Single and Paired Substitutions in a Small Helical Binder for RimI

The target is the ribosomal protein S18 acetylase RimI from Actinomycetes, an enzyme that acetylates the N-terminus of ribosomal protein S18. The sequence used here may be one domain of it. The binder is a three-helix miniprotein of 64 residues.

Target sequence: MEIRPRTPADLDACVEALAAVQVADRYPVDWPDDPARWLTPDGVTGAWIAVEDASVLGHVAVTHDGEITRLYVAPSARGCGLATRLLDTVASAVRGPLRLQVSSEGTAAIACYERAGWRRTGSTRATWHNAAGEPALLHHYVSPSPVVSRTPQGSEC

Starting binder sequence: QREYTLAEAKRLYKRMRKYIKKSKKFAELFLEHLENQLSRTKDEELKKYLRKVIKEIEKDIANN

Predicted structure:
């Protein structure tokens, strides 16, 4: 499995993975008329995918102001590890604090992000409604400080 | 988790049909979803529709 920048040629495979996520989780709640365009919303400056055997197993994008968006993992590849690896890849490529929002109902994802050191900074009610018909409660998170490797001590002398 | 209505199920199948045909793995995932809905619903028209679509997808998988 490889994590790399997304190219235009990858978009069909990203949409196929998103279709599996939509069926499993109802994300997005409504399937978009143009899913490939939906994966590049306004303000996105970078996107990465996890690939194996020509299949996309995960996806993440980031906006110019550090907002994580379009983060998803194919049901067949689920575990705390892949979403965190995608986020770490963005953190290495886009220096500075990152932010994400997660539905309060995504308890497994919340536990995963908090275990990885993401910190809750607040909560808001969305203008859109969740699957139960209520205004979605969104928890806001900021990234941990990146772990940096030090040059070996001998190289400083 | 809210169950799909008949209209929503028809729309979902129509929009997902090209991915069902392209990927055996996705087709099997979609079947599991439909079978869960079939087991939960008391809507007779939805049951009839779900049984029809399940058979169509099973044929597609068997032929490929």
């Amino acid at each position: 499995m490889e994590i790399r920048p997304r190219t235009p040629a990858d978009l069909d495979a990203c949409v196929e993975a998103l279709a599996a996520v939509q069926v499993a989780d109802r994300y997005p709640v409504d399937w978009p008329d143009d899913p490939a365009r939906w994966l590049t919303p306004d303000g996105v400056t970078g996107a990465w995918i996890a690939v194996e055997d020509a299949s996309v197993l995960g996806h993440v994008a980031v906006t110019h102001d550090g907002e994580i968006t379009r983060l998803y993992v194919a049901p067949s590849a689920r575990g705390c590890g892949l979403a965190t690896r995608l986020l770490d890849t963005v953190a290495s490529a886009v220096r500075g604090p990152l932010r994400l929002q997660v539905s309060s109902e995504g308890t497994a994802a919340i536990a995963c992000y908090e275990r990885a050191g993401w910190r809750r900074t607040g909560s808001t009610r969305a203008t859109w409604h969740n699957a139960a018909g209520e205004p979605a409660l969104l928890h806001h998170y900021v990234s941990p400080s990146p772990v940096v490797s030090r040059t070996p001590q001998g190289s400083e002398c | 988790q809210r169950e799909y209505t008949l209209a929503e199920a028809k729309r979902l199948y129509k929009r997902m049909r090209k991915y069902i045909k392209k990927s055996k793995k996705f087709a099997e995932l979609f079947l599991e979803h439909l079978e869960n809905q079939l087991s939960r619903t008391k809507d007779e028209e939805l049951k009839k529709y779900l049984r029809k679509v399940i058979k169509e997808i099973e044929k597609d998988i068997a032929n490929n």

The site on the target is a helical stretch from Val15 to Asp25, followed by a loop containing Arg26, Trp31, Pro32 and Asp33. Target Ala19, Ala20 and Val23 offer a small, greasy surface. Around it lie charged residues, Glu16, Arg26 and Asp33, and the broad ring of Trp31.

The starting binder meets this site with its first loop and first two helices. In the loop, the backbone of Arg2 hydrogen-bonds to target Arg26, and Tyr4 lies against the same residue. On helix 1, Glu8 pairs with target Arg26, Arg15 with target Asp33 and Lys22 with target Glu16, while Met16 and Tyr19 cover target Ala19 and Trp31. On helix 2, Phe26, Leu29, Phe30 and His33 cover target Ala20 and Val23. Helix 3 sits behind.

All structures and all changes in binding described here are computed by a model that judges each variant's interface; none is measured. Each step alters the parent sequence, meaning the best design so far.

Problem: Step 1 puts valine in place of Ile57, on helix 3 of the binder. Can trimming a residue on the rear helix matter?

Solution: The substitution is predicted to be advantageous, and it joins the parent sequence. Neither isoleucine nor valine has a steady contact with the target. The one change at the interface is elsewhere, where binder Leu29 now also reaches target Val23. The contacts do not show how residue 57 would cause this.

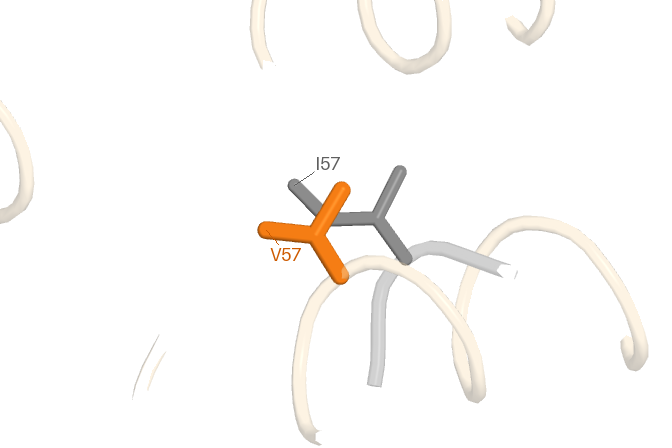
Valine in place of Ile57, with the old side chain gray, the new one orange and target residues blue, though none is close enough to be drawn. Dashes in these pictures mark polar contacts in a single prediction; the discussion ignores those that don't recur across predictions.

Problem: Step 2 changes two loop residues together: histidine in place of Gln1 and phenylalanine in place of Tyr4. Does the loop accept both?

Solution: Computed binding goes down sharply, so the parent sequence stands. Gln1 only grazes the target before the change, whereas His1 hydrogen-bonds to target Arg26 and lies against it. Phe4 stays against target Arg26, as Tyr4 does. The visible contacts therefore do not explain the loss, and the pair cannot be separated. What Phe4 certainly lacks is tyrosine's hydroxyl.

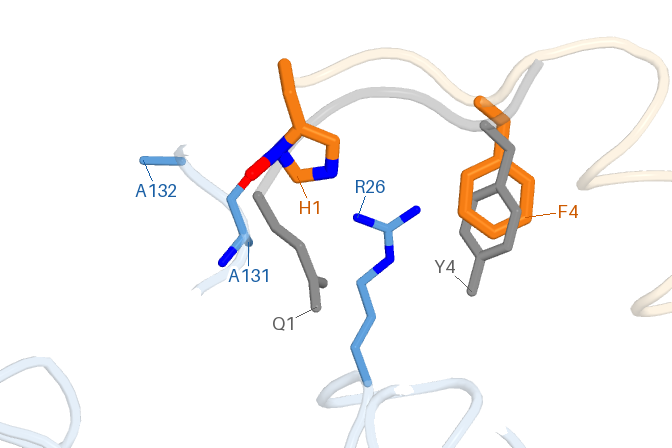
Histidine in place of Gln1 and phenylalanine in place of Tyr4, near target Arg26, Ala131 and Ala132, with the old binder laid onto the new pose.

Problem: Step 3 puts tyrosine in place of Phe30 on helix 2. What does one added hydroxyl do here?

Solution: This is predicted to be advantageous, and Tyr30 enters the parent sequence. The ring lies against target Val23 both before and after. A likely reading is that the position needs the aromatic ring and has room for a polar group on it, although no new contact accounts for the gain.

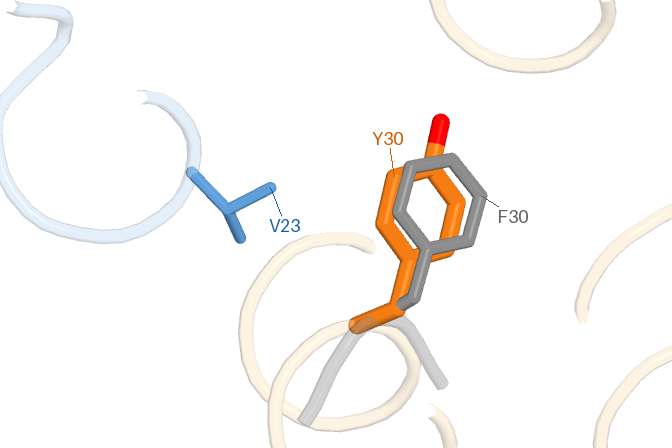
Tyrosine in place of Phe30, beside target Val23.

Problem: Step 4 changes two neighbors on helix 1, with methionine in place of Arg15 and glutamine in place of Met16. Can a charged residue and a greasy one give way to these?

Solution: The pair is predicted to be strongly damaging and is dropped. In the parent sequence, Arg15 pairs with target Asp33, hydrogen-bonds to the backbone of target Trp31 and lies against its ring, while Met16 covers target Ala19 and Trp31. The model cannot settle on a position for the variant, so its contacts cannot be read. Methionine has no charge to offer target Asp33, and glutamine is more polar than methionine; either could contribute to the loss.

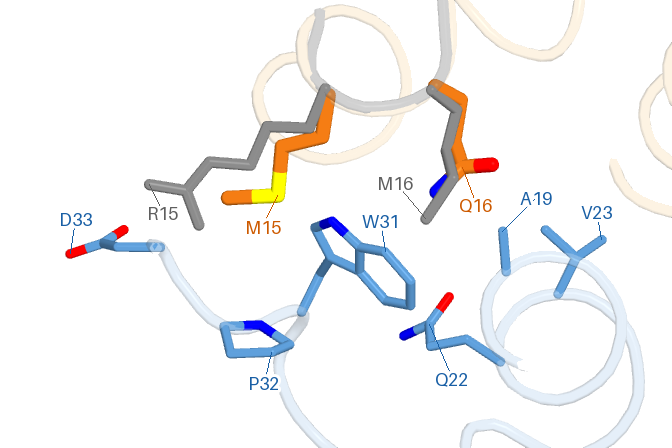
Methionine in place of Arg15 and glutamine in place of Met16, with target Ala19, Gln22, Val23, Trp31, Pro32 and Asp33, the variant laid onto the earlier design's pose.

Problem: Step 5 puts tryptophan in place of Tyr4, in the first loop. Is a larger aromatic ring welcome?

Solution: No; computed binding falls a long way, and Tyr4 stays. Tyr4 rests on target Arg26, but Trp4 makes no steady contact. Binder Gln1 loses its hydrogen bond to the backbone of target Asp25, and Tyr19 loses touch with target Glu16. His33 gains contact with target Ala24, which does not compensate. Tryptophan's bulk probably fits poorly here.

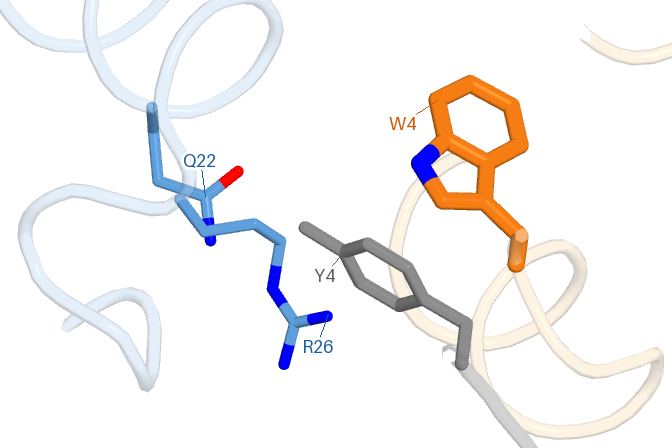
Tryptophan in place of Tyr4, near target Gln22 and Arg26.

Problem: Step 6 makes two substitutions on helix 1: glutamine in place of Ala9 and lysine in place of Arg11. Neither original residue touches the target steadily. Are these positions free to change?

Solution: Together they are predicted to be strongly damaging, and the parent sequence is kept. Gln9 still makes no steady contact. Lys11 even gains a salt bridge with target Asp30, while binder Tyr19 loses its contact with target Glu16. That small loss hardly explains so large a drop, and the two substitutions cannot be told apart. A new salt bridge is no guarantee of better predicted binding.

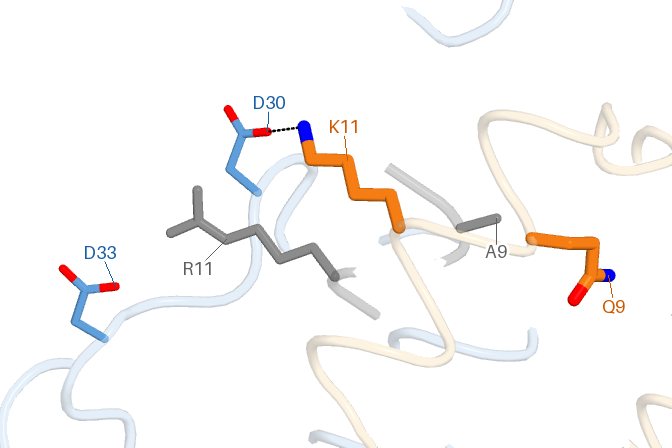
Glutamine in place of Ala9 and lysine in place of Arg11, near target Asp30 and Asp33.

Problem: Step 7 pairs glycine in place of Glu3, in the loop, with arginine in place of Lys22, on helix 1. Is one positive side chain as good as another at position 22?

Solution: Computed binding drops steeply, and neither substitution is carried forward. Lys22 forms a salt bridge with target Glu16 and lies along it; Arg22 merely brushes that residue. Gly3 comes only marginally near target Arg26, and binder Gln1 loses its hydrogen bond to the backbone of target Asp25. Charge is unchanged at position 22, so the larger arginine may simply sit less well, but Gly3 could share the blame.

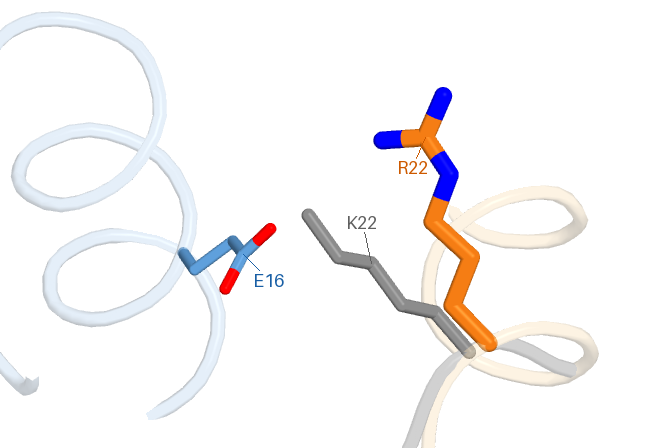
Arginine in place of Lys22, beside target Glu16.

Problem: Step 8 puts proline in place of Arg2, in the loop. Arg2 carries the same charge as nearby target Arg26. Does removing that charge help?

Solution: The substitution is predicted to be damaging, and Arg2 remains. The like charges are gone, but so is the hydrogen bond from the backbone of residue 2 to target Arg26. Pro2 lies against target Ala131 instead, and binder Gln1 loses its bond to the backbone of target Asp25. The lost hydrogen bonds probably outweigh any relief from repulsion.

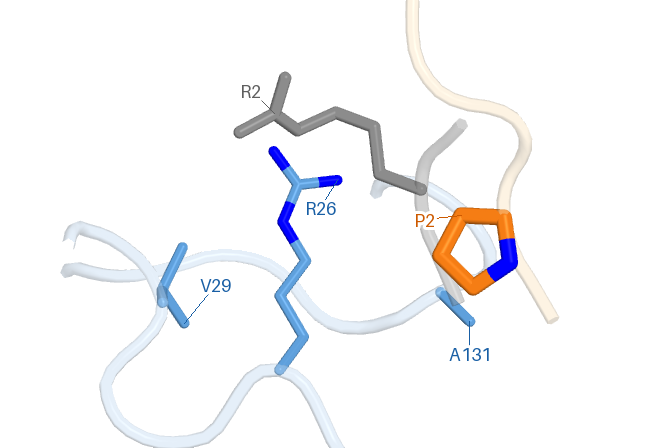
Proline in place of Arg2, near target Arg26, Val29 and Ala131.

Problem: Step 9 tries isoleucine in place of Arg2. Does a greasy side chain do better at this spot?

Solution: Computed binding again goes down, and the parent sequence is unchanged. Ile2 packs against target Asp25 and Arg26, yet the backbone hydrogen bond to target Arg26 disappears. So do binder Gln1's bond to the backbone of target Asp25 and Tyr19's contact with target Glu16. As with proline, the likely cost is in lost polar contacts; a greasy side chain beside two charged residues seems a weak replacement.

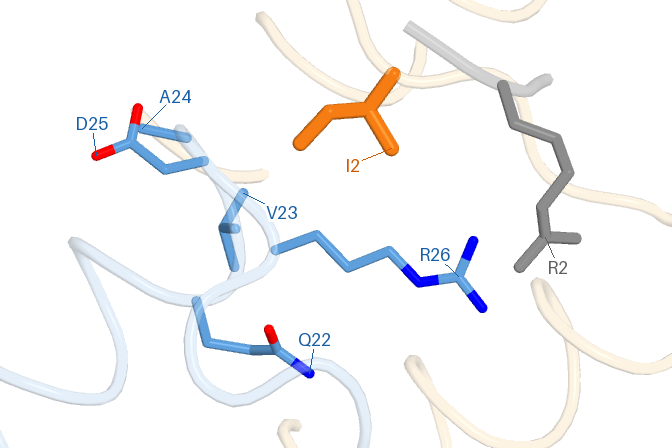
Isoleucine in place of Arg2, near target Gln22, Val23, Ala24, Asp25 and Arg26, with the old binder laid onto the new pose.

Problem: Step 10 puts aspartate in place of Tyr19, midway along helix 1. Can a short, negative side chain stand in for a ring?

Solution: It is predicted to be strongly damaging, and Tyr19 is retained. Tyr19 touches target Val15, Glu16, Ala19 and Trp31. With Asp19 the model finds no pose it trusts. The probable reason is that aspartate cannot cover this largely greasy patch and brings a negative charge close to target Glu16.

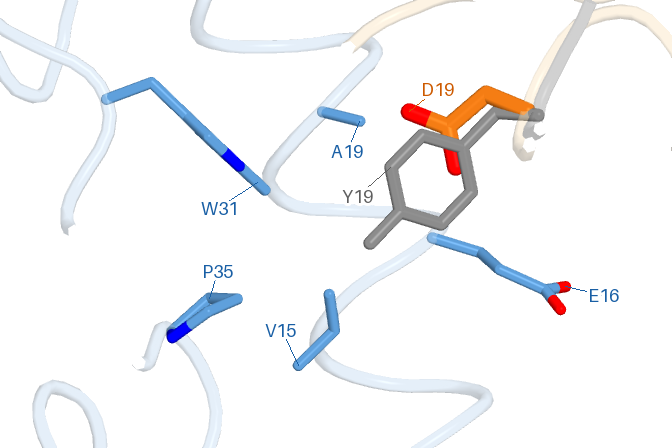
Aspartate in place of Tyr19, with target Val15, Glu16, Ala19, Trp31 and Pro35, the variant laid onto the earlier design's pose.

Problem: Step 11 combines tyrosine in place of Glu8, on helix 1, with glutamate in place of Phe26, on helix 2. What follows when a charge becomes a ring and a ring becomes a charge?

Solution: Computed binding collapses, and the parent sequence holds. Glu8 has a salt bridge with target Arg26, and Phe26 covers target Ala19, Ala20 and Val23. In the variant the binder sits differently: Tyr8 has no steady contact, and Glu26 pairs with target Arg125. Both original residues look matched to their surroundings, charge to charge and grease to grease, but the step cannot say which loss matters more.

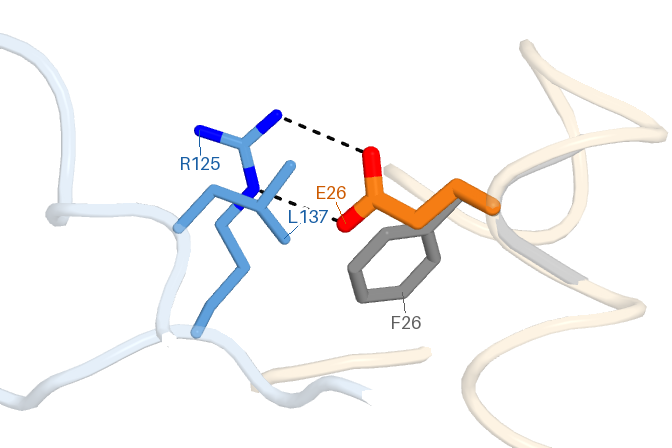
Glutamate in place of Phe26, near target Arg125 and Leu137, with the old binder laid onto the new pose.

Problem: Step 12 changes two neighbors on helix 2, with phenylalanine in place of Leu29 and lysine in place of Tyr30. Will this greasy surface take a larger ring and a charge?

Solution: The pair is predicted to be strongly damaging and goes no further. Leu29 packs against target Ala20 and Val23, and Tyr30 against target Val23. The variant has no reliable predicted placement. Lysine's charge is a poor match for target Val23, and phenylalanine may be too large beside target Ala20, but the two effects are not separated.

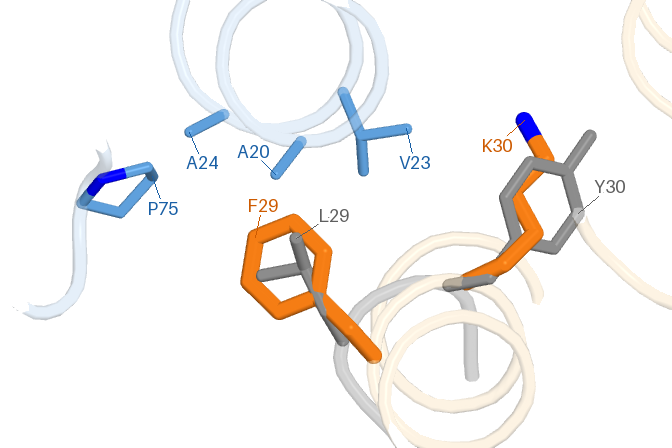
Phenylalanine in place of Leu29 and lysine in place of Tyr30, near target Ala20, Val23, Ala24 and Pro75.

Problem: Step 13 puts phenylalanine in place of Tyr49, on helix 3. Does losing a hydroxyl away from the interface count?

Solution: The substitution is predicted to be tolerated, leaving computed binding about where it was. With no gain to carry forward, Tyr49 stays. Neither side chain has a steady contact with the target, which fits the absence of any clear effect.

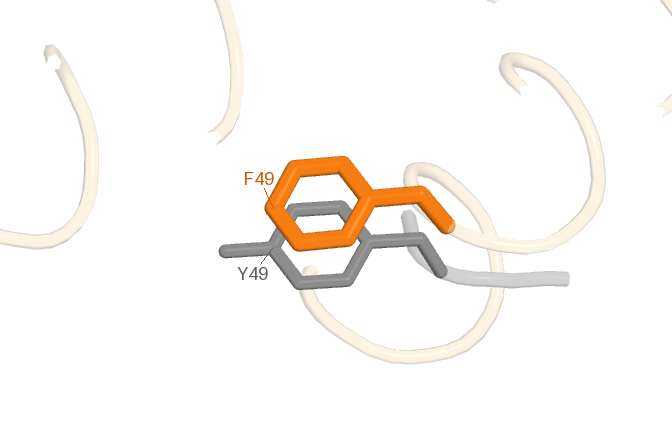
Phenylalanine in place of Tyr49, with no target residue close enough to be drawn.

Problem: Step 14 puts aspartate in place of Tyr30, on helix 2. How does a lone negative charge fare at this position?

Solution: Badly; computed binding goes far down, and Tyr30 stays. The tyrosine ring lies against target Val23, while the aspartate variant has no dependable pose. A small charged group probably cannot replace a ring against a greasy valine.

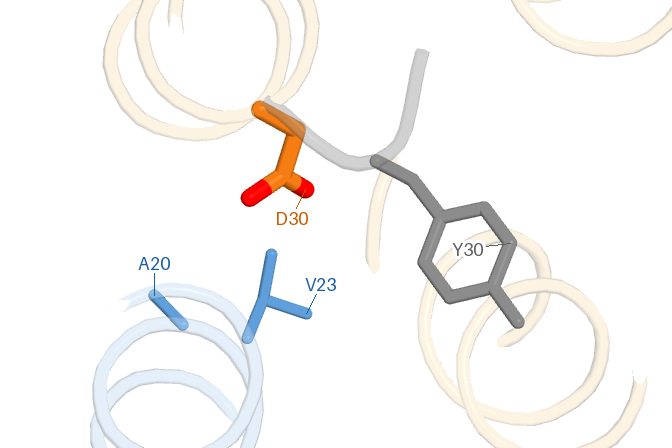
Aspartate in place of Tyr30, near target Ala20 and Val23.

Problem: Step 15 repeats isoleucine in place of Arg2 and adds phenylalanine in place of His33, on helix 2. Does the second substitution rescue the first?

Solution: It does not. The pair is predicted to be strongly damaging, a larger drop than isoleucine alone gives in the same parent sequence. Ile2 now lies against target Ala131, and the hydrogen bonds from the backbone of residue 2 and from Gln1 are lost. Phe33 still covers target Val23, as His33 does, so contact alone does not explain the extra loss. Histidine's polarity may be what is missed.

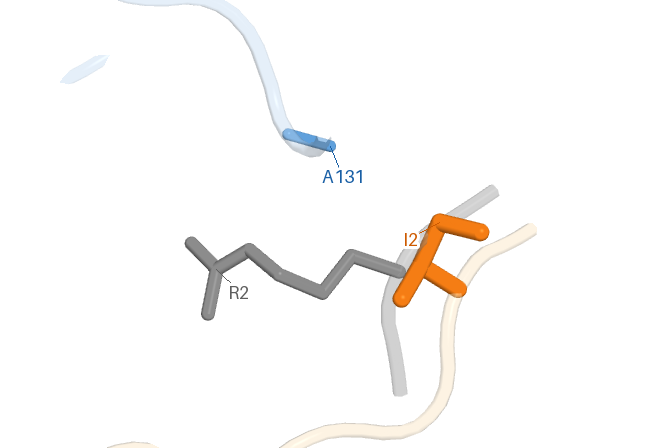
Isoleucine in place of Arg2, near target Ala131, with the old binder laid onto the new pose.

Problem: Step 16 puts glutamine in place of Tyr4, in the loop. Can a polar chain without a ring serve next to target Arg26?

Solution: Computed binding falls heavily, and the parent sequence keeps Tyr4. Gln4 makes no steady contact where Tyr4 rests on target Arg26. Binder Gln1 also loses its bond to the backbone of target Asp25, and Tyr19 its contact with target Glu16. The missing ring is the likely cause.

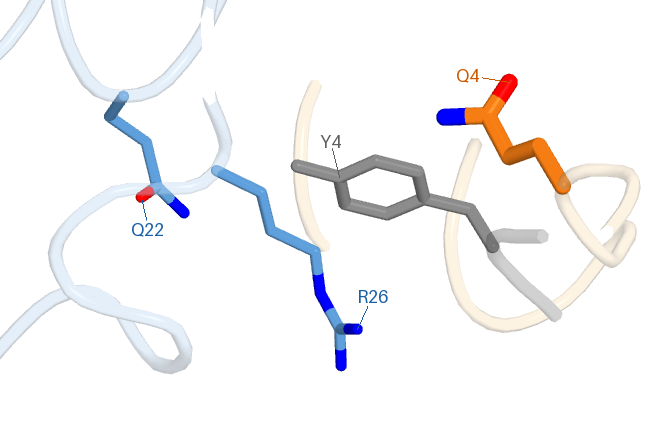
Glutamine in place of Tyr4, near target Gln22 and Arg26.

Problem: Step 17 makes two substitutions on helix 1: asparagine in place of Arg11 and phenylalanine in place of Tyr19. Does position 19 need its hydroxyl?

Solution: The pair is predicted to be advantageous, and both substitutions enter the parent sequence. Phe19 touches the same target residues as Tyr19: Val15, Glu16, Ala19 and Trp31. Asn11, like Arg11, has no steady contact. Binder Arg15 loses its hydrogen bond to the backbone of target Trp31, so the gain comes despite a lost contact. The ring at 19 appears to matter more than its hydroxyl, but the credit cannot be divided.

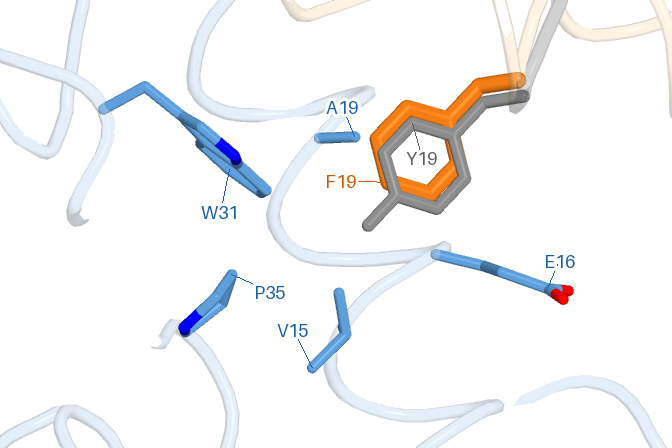
Phenylalanine in place of Tyr19, with target Val15, Glu16, Ala19, Trp31 and Pro35.

Problem: Step 18 returns to tryptophan in place of Tyr4, now in the updated parent sequence. Does the new background make room for it?

Solution: The substitution is again predicted to be strongly damaging, and Tyr4 stays. Trp4 once more fails to hold target Arg26, and this time the backbone hydrogen bond from Arg2 to target Arg26 goes too. Binder His33 again gains target Ala24, without rescue. Poor fit of the larger ring remains the likeliest reading.

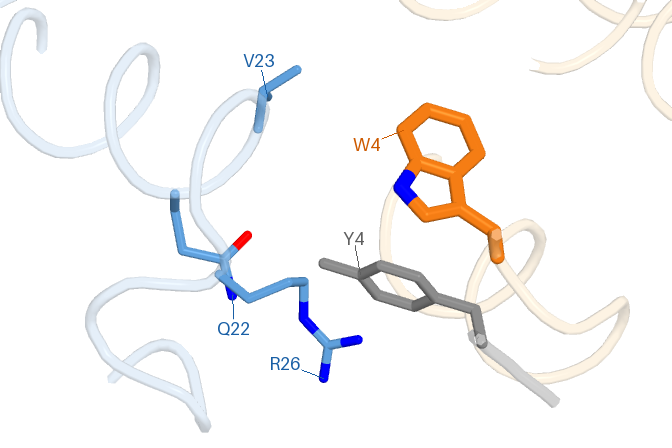
Tryptophan in place of Tyr4, near target Gln22, Val23 and Arg26.

The best design overall is the parent sequence after step 17. It carries Asn11, Phe19, Tyr30 and Val57, and its computed binding is far better than that of the starting binder.

Final binder sequence: QREYTLAEAKNLYKRMRKFIKKSKKFAELYLEHLENQLSRTKDEELKKYLRKVIKEVEKDIANN

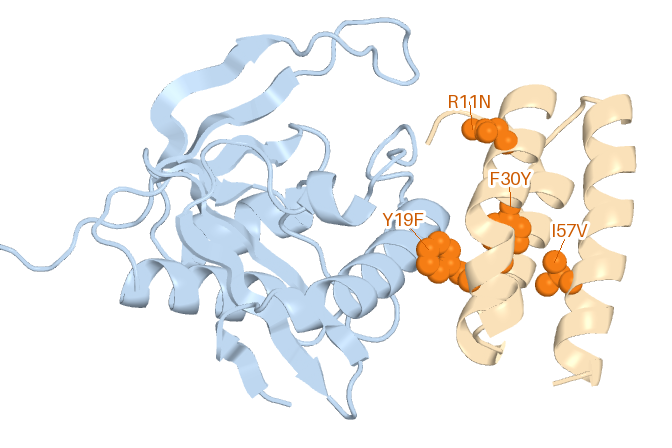
The whole final complex, with the target pale blue, the binder pale orange and the side chains that differ from the start as orange spheres.

What does this target want from a binder? The predictions favor an aromatic ring at position 19 over target Ala19 and Trp31, and another at position 30 against target Val23; aspartate fails at both. They favor tyrosine at position 4, on target Arg26: tryptophan and glutamine each lose that contact, and phenylalanine fares badly too, though only alongside a change at Gln1. At position 2 they favor keeping arginine, whose backbone bonds to target Arg26, over proline or isoleucine.

Other positions carry more doubt, because their substitutions came in pairs. Greasy side chains at 16, 26 and 29 suit target Ala19, Ala20 and Val23. Glu8, Arg15 and Lys22 match the opposite charges of target Arg26, Asp33 and Glu16. Histidine at 33 looks preferable to phenylalanine. Away from the interface, position 57 shows that a quiet residue can still shift the prediction, while position 49 shows that it need not. The predictions advise against placing charge on the greasy patch, enlarging the ring at position 4, or trusting a new contact as proof of improvement.